How does a binder grip a surface where greasy side chains lie among acids, amides and an arginine? It has to cover the hydrophobic patches while giving the polar groups beside them suitable partners. That was the problem posed by a set of strands and loops on a sensory transduction regulator from Granulicatella.

The target had this sequence: MTAIIEQIDQLFKEKGLPLERRQAPDGNHIYTGVFSKPDAKPISFNIVIQDAEDIADFQIVYGELAYVTDYAKKPAVLEMLNELNMFKTGYYTAVLAGDGEIFAKCVSRIAKENVFPLYEMLVIGSNMSLALLPEIEKALA

The starting binder was this nanobody: QVQLVESGGGLVQAGGSLRLSCAASGSISNTYIMGWYRQAPGKQRELVAAILKNGKIIYADSVKGRFTLSRDNAKNTVYLQMNSLKPEDTAVYYCNVLRSREYWGQGTQVTVSS

Every structure here was computed, and every verdict on binding was predicted from a modeled interface, with nothing measured. Numbering runs sequentially along each chain, without an antibody scheme. Each mutant was made from, and compared with, the best design so far, which I'll call the incumbent.

We began in the binder's CDR3 with Ser100 to Thr. The serine hydrogen-bonded to target Glu101 and, through a backbone contact, to target Asn46. Predicted affinity stayed about level, and the swap was not kept. Threonine preserved those bonds and added packing against target Val61, Glu101 and Phe103, so its extra methyl seemed to fit, though without clear benefit.

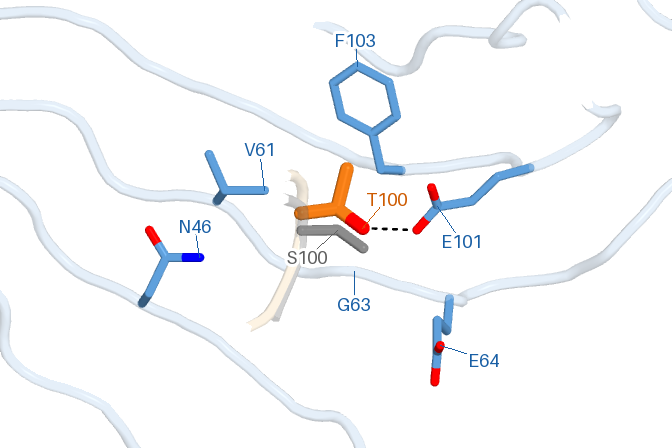
Ser100 to Thr near target Asn46, Val61, Glu101 and Phe103, with the old side chain gray, the new one orange and the target's residues blue. Each close-up shows one of several predicted models, with close polar atoms joined by dashes; the text follows the consensus of the predictions, so the two can differ.

Next door in CDR3 came Arg99 to Lys. The arginine formed salt bridges with target Asp99 and Glu101. The predicted effect was neutral, leaving the starting design in place. Lysine reached both acids, which suggested that either positive side chain could serve, although binder Gln1 lost its backbone bond to target Tyr67.

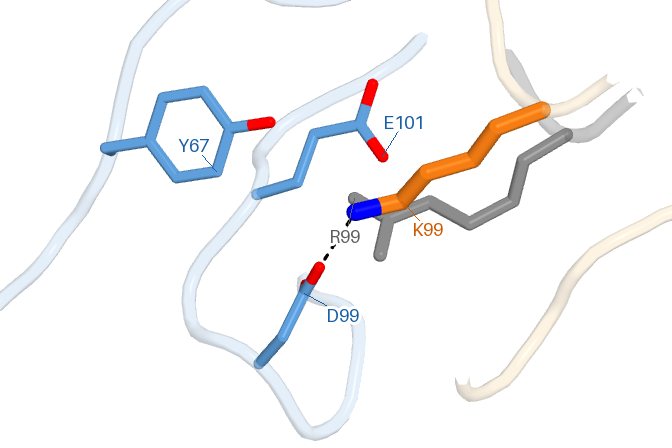
Arg99 to Lys beside target Tyr67, Asp99 and Glu101.

The next mutant combined Tyr32 to Asn in CDR1, Ala50 to Pro in CDR2 and Arg99 to His. The tyrosine hydrogen-bonded to target Asp26 and Asn28 and touched Val48, the alanine lay against target Pro25, and the arginine held its acids. It was predicted to bind far worse. No reliable pose emerged, so the contacts could not explain why.

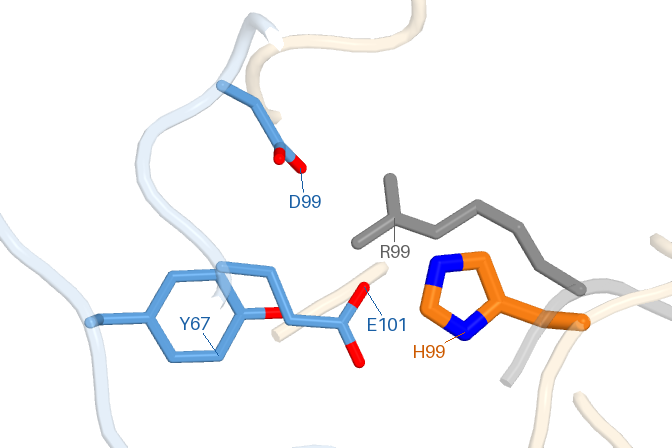
Arg99 to His, laid onto the earlier design's pose, near target Asp99 and Glu101.

Arg99 to Ser was then paired with Glu102 to Val, also in CDR3. The old residues made salt bridges, the arginine with target Asp99 and Glu101, the glutamate with target Arg22. Predicted affinity decreased. Serine kept only a backbone bond to target Asn46, and valine leaned on target Thr32, probably a poor exchange for the charge pairs.

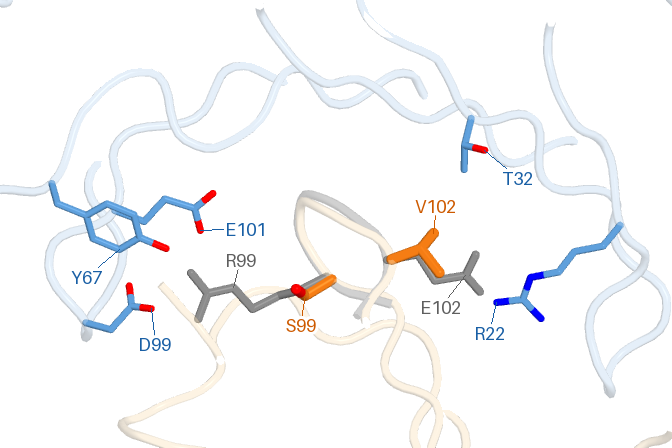
Arg99 to Ser and Glu102 to Val with target Arg22, Thr32, Asp99 and Glu101.

Another CDR3 pair was Leu98 to Phe with Arg99 to Lys. The leucine rested on target Ile30, while the arginine bridged the same acids. Here the predicted effect was positive, and this mutant became the incumbent. Phenylalanine covered target Asn46 as well as Ile30, and lysine paired only with target Asp99. Since lysine alone had been neutral, the broader aromatic ring was the likelier source of the gain.

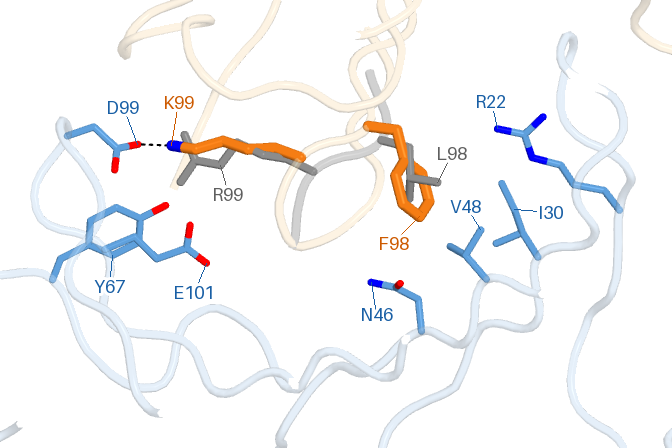
Leu98 to Phe and Arg99 to Lys with target Ile30, Asn46, Asp99 and Glu101.

On that background came Tyr32 to Val and Ser100 to Gly. The tyrosine engaged target Asp26, Asn28 and Val48, and the serine bonded to target Asn46 and Glu101. Predicted affinity decreased sharply. The binder could not be placed with confidence, so the loss of hydrogen-bonding hydroxyls was only a plausible explanation.

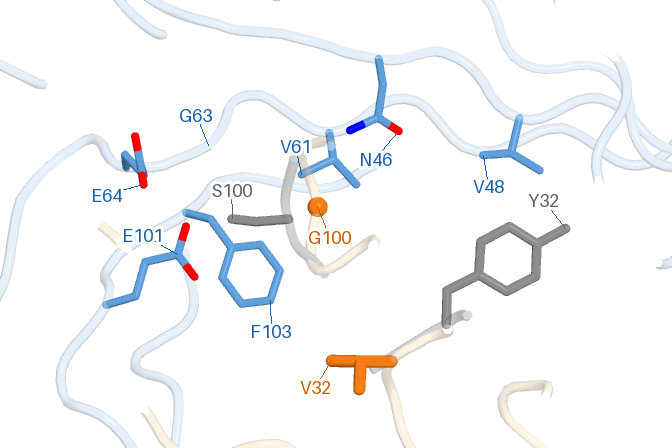
Tyr32 to Val and Ser100 to Gly, laid onto the earlier design's pose, near target Asn46, Val48 and Glu101.

Those positions changed again with Tyr32 to His and Ser100 to Tyr, joined by Asn96 to Gln at a CDR3 residue that only grazed target Arg22. The predicted effect was strongly negative. Histidine bonded to target Asn46 in place of Asp26 and Asn28, while the new tyrosine spread across target residues including Ser44, Val61 and Glu64. Binder Phe98 and Arg101 each lost a packing contact, perhaps through crowding, but no single swap could be blamed.

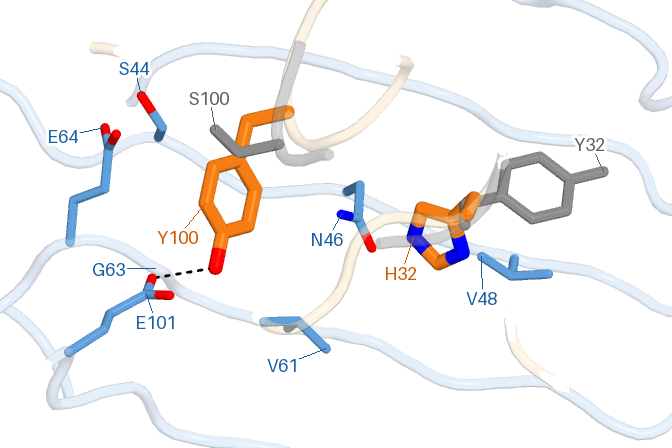
Tyr32 to His and Ser100 to Tyr near target Ser44, Asn46, Val48 and Glu64, with the old binder laid onto the new pose.

Then came Asn54 to Asp and Ile58 to Lys in CDR2, together with Ser100 to Thr. The asparagine had no lasting contact, the isoleucine touched target Pro25, and the serine held target Asn46 and Glu101. This mutant was predicted to bind better, and all three swaps were carried forward. Aspartate remained unengaged, lysine added a hydrogen bond to the backbone of target Pro25, and threonine again nestled against target Val61, Glu101 and Phe103. Threonine's earlier neutrality hinted at a CDR2 contribution, though the credit could not be divided.

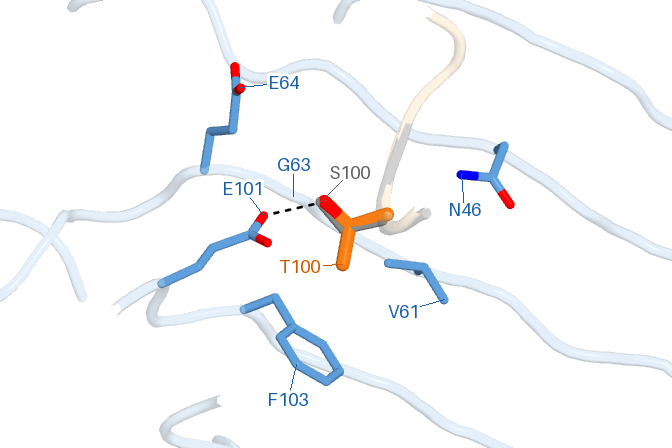
Ser100 to Thr among target Asn46, Val61, Glu101 and Phe103.

Phe98 to Ala and Thr100 to Tyr followed. The phenylalanine covered target Ile30 and Asn46, and the threonine had the bonds and packing just described. Predicted affinity decreased steeply. Alanine merely brushed target Arg22, and tyrosine kept the bond to target Glu101 but lost the one to Asn46. A gap at one position and excess bulk at the other may both have mattered.

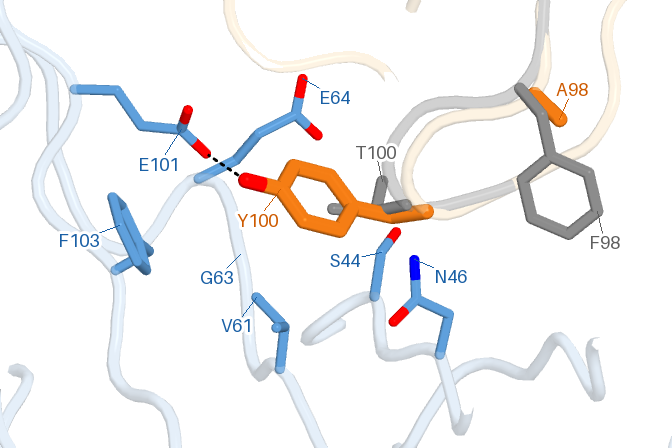
Phe98 to Ala and Thr100 to Tyr near target Asn46, Val61 and Glu101, with the old binder laid onto the new pose.

The next mutant carried Asn96 to Gln and Thr100 to Met. The asparagine scarcely reached target Arg22, whereas the threonine bonded to target Asn46 and Glu101. It was predicted to bind much worse. Glutamine stayed marginal, methionine lay against target Ser44, Phe45, Val61 and nearby residues without either bond, and the whole pose shifted. A long nonpolar chain apparently suited this compact, partly polar spot badly.

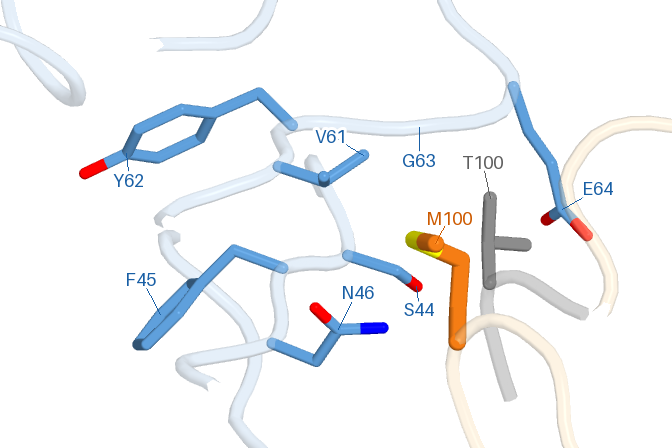
Thr100 to Met near target Ser44, Phe45 and Val61, with the old binder laid onto the new pose.

Ile33 to Val in CDR1 arrived with Lys99 to Arg and Thr100 to Ser. The isoleucine touched target Pro25 and Asp26, the lysine paired with target Asp99, and the threonine sat against target Val61, Glu101 and Phe103. The predicted effect was negative. Arginine regained target Glu101, but valine lost target Asp26 and serine kept only the hydrogen bonds. Thinner packing may have outweighed the added salt bridge.

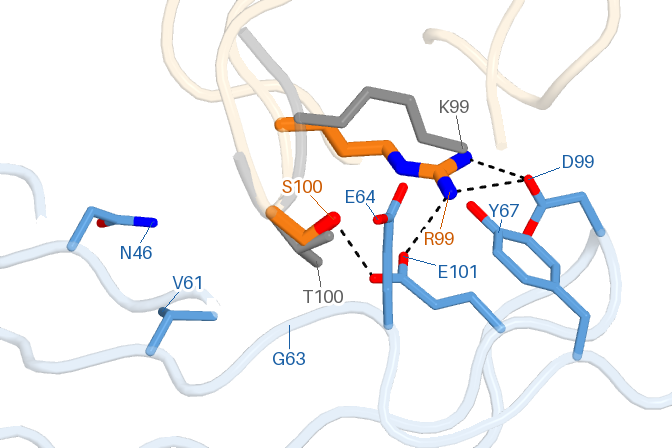
Lys99 to Arg and Thr100 to Ser with target Asn46, Val61, Asp99 and Glu101.

Phe98 to Val, on its own, replaced the ring lying over target Ile30 and Asn46. There was a large decrease in predicted affinity. Valine reached only Ile30, and binder Thr100 lost its bonds to target Asn46 and Glu101. The ring therefore seemed to help seat the neighboring stretch of CDR3.

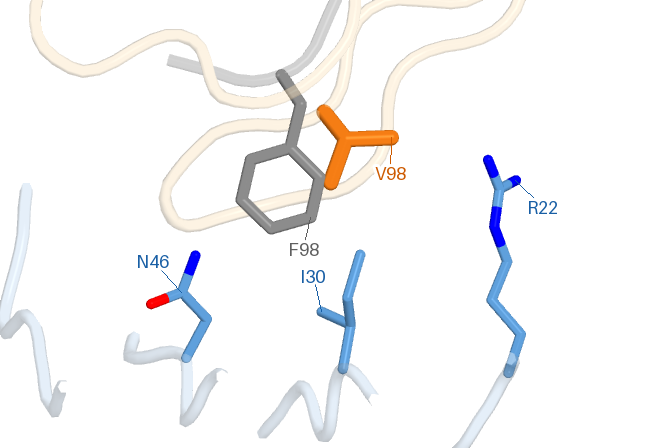
Phe98 to Val beside target Arg22, Ile30 and Asn46.

Ser27 to Glu in CDR1 came with Tyr32 to Phe and Thr100 to Val. The serine hardly met target Asp99, the tyrosine bonded to target Asp26 and Asn28, and the threonine to target Asn46 and Glu101. This mutant was predicted to bind far worse and gave no trustworthy pose. Phenylalanine and valine roughly preserved shape while removing hydroxyls, which pointed to lost hydrogen bonds, but placing glutamate near a target acid could also have hurt.

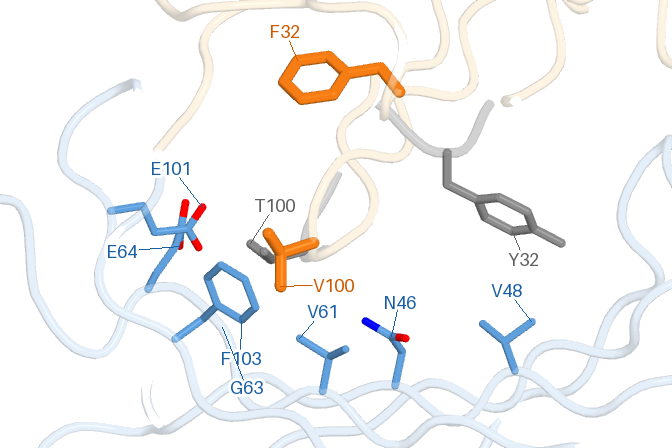
Tyr32 to Phe and Thr100 to Val, laid onto the earlier design's pose, near target Asn46, Val48 and Glu101.

Phe98 to Leu put the starting residue back where the ring met target Ile30 and Asn46. The predicted effect was large and negative. Leucine touched only Ile30, and binder Thr100 lost its backbone bond to target Asn46. This isolated the value of phenylalanine and suggested that its breadth mattered beyond simple greasiness.

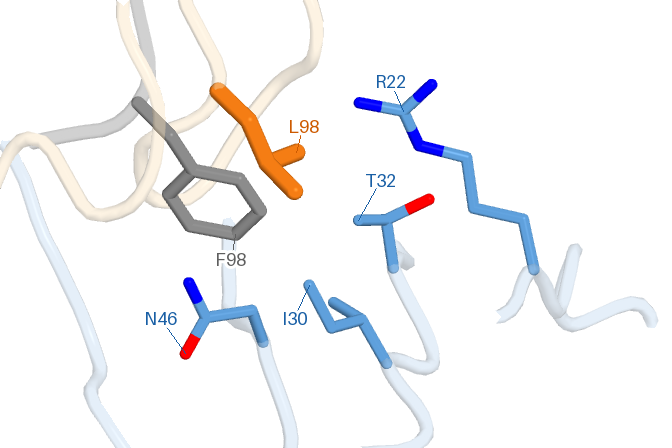
Phe98 to Leu with target Arg22, Ile30, Thr32 and Asn46.

Ile33 to Phe changed the CDR1 residue resting on target Pro25 and Asp26. Predicted affinity increased, and the swap was kept. The ring spanned target Ala24, Pro25 and Ile30, probably covering that hydrophobic patch more fully. Binder Tyr32 also gained contact with target Ala24 and binder Asn96 bonded to target Arg22, although binder Lys58 gave up its packing against Pro25.

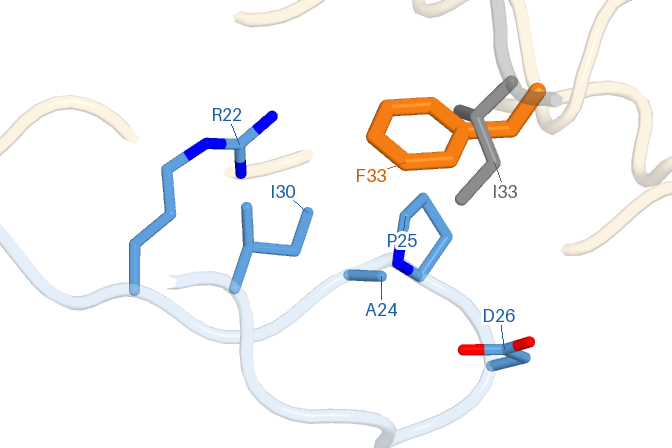
Ile33 to Phe among target Ala24, Pro25, Asp26 and Ile30.

That mutant was the best overall, with a confidently modeled interface, and was predicted to bind far better than the start. It carried Phe33, Asp54, Lys58, Phe98, Lys99 and Thr100.

Its sequence was: QVQLVESGGGLVQAGGSLRLSCAASGSISNTYFMGWYRQAPGKQRELVAAILKDGKIKYADSVKGRFTLSRDNAKNTVYLQMNSLKPEDTAVYYCNVFKTREYWGQGTQVTVSS

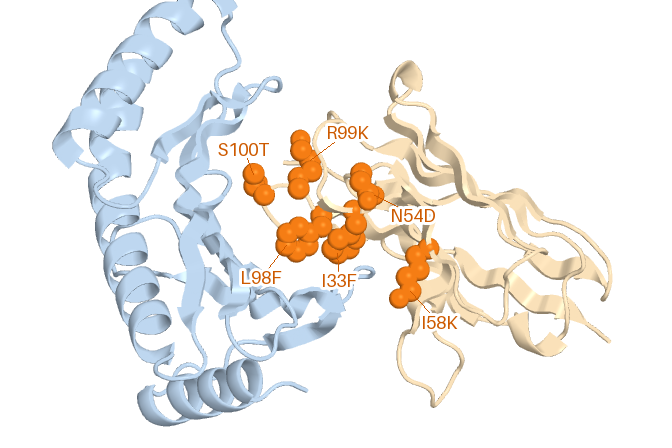
The whole final complex, with the target pale blue, the binder pale orange and side chains that differ from the start as orange spheres.

So what did this target want? The predictions favored aromatic rings at binder positions 33 and 98, both meeting target Ile30. At binder position 100 they favored a small hydroxyl-bearing residue facing target Glu101, and at 99 a positive charge, lysine or arginine, facing target Asp99. The best design also kept binder Tyr32 bonded to target Asp26 and Asn28, binder Lys58 bonded to the backbone of target Pro25, and binder Arg101 and Glu102 paired with target Glu64 and Arg22, though their individual worth was never isolated.

The clearest thing to avoid was a smaller aliphatic residue at binder position 98. With less certainty, because those swaps came in groups, the predictions also disfavored replacing Tyr32, removing the CDR3 salt bridges, and making position 100 bulky or stripping it of its hydroxyl.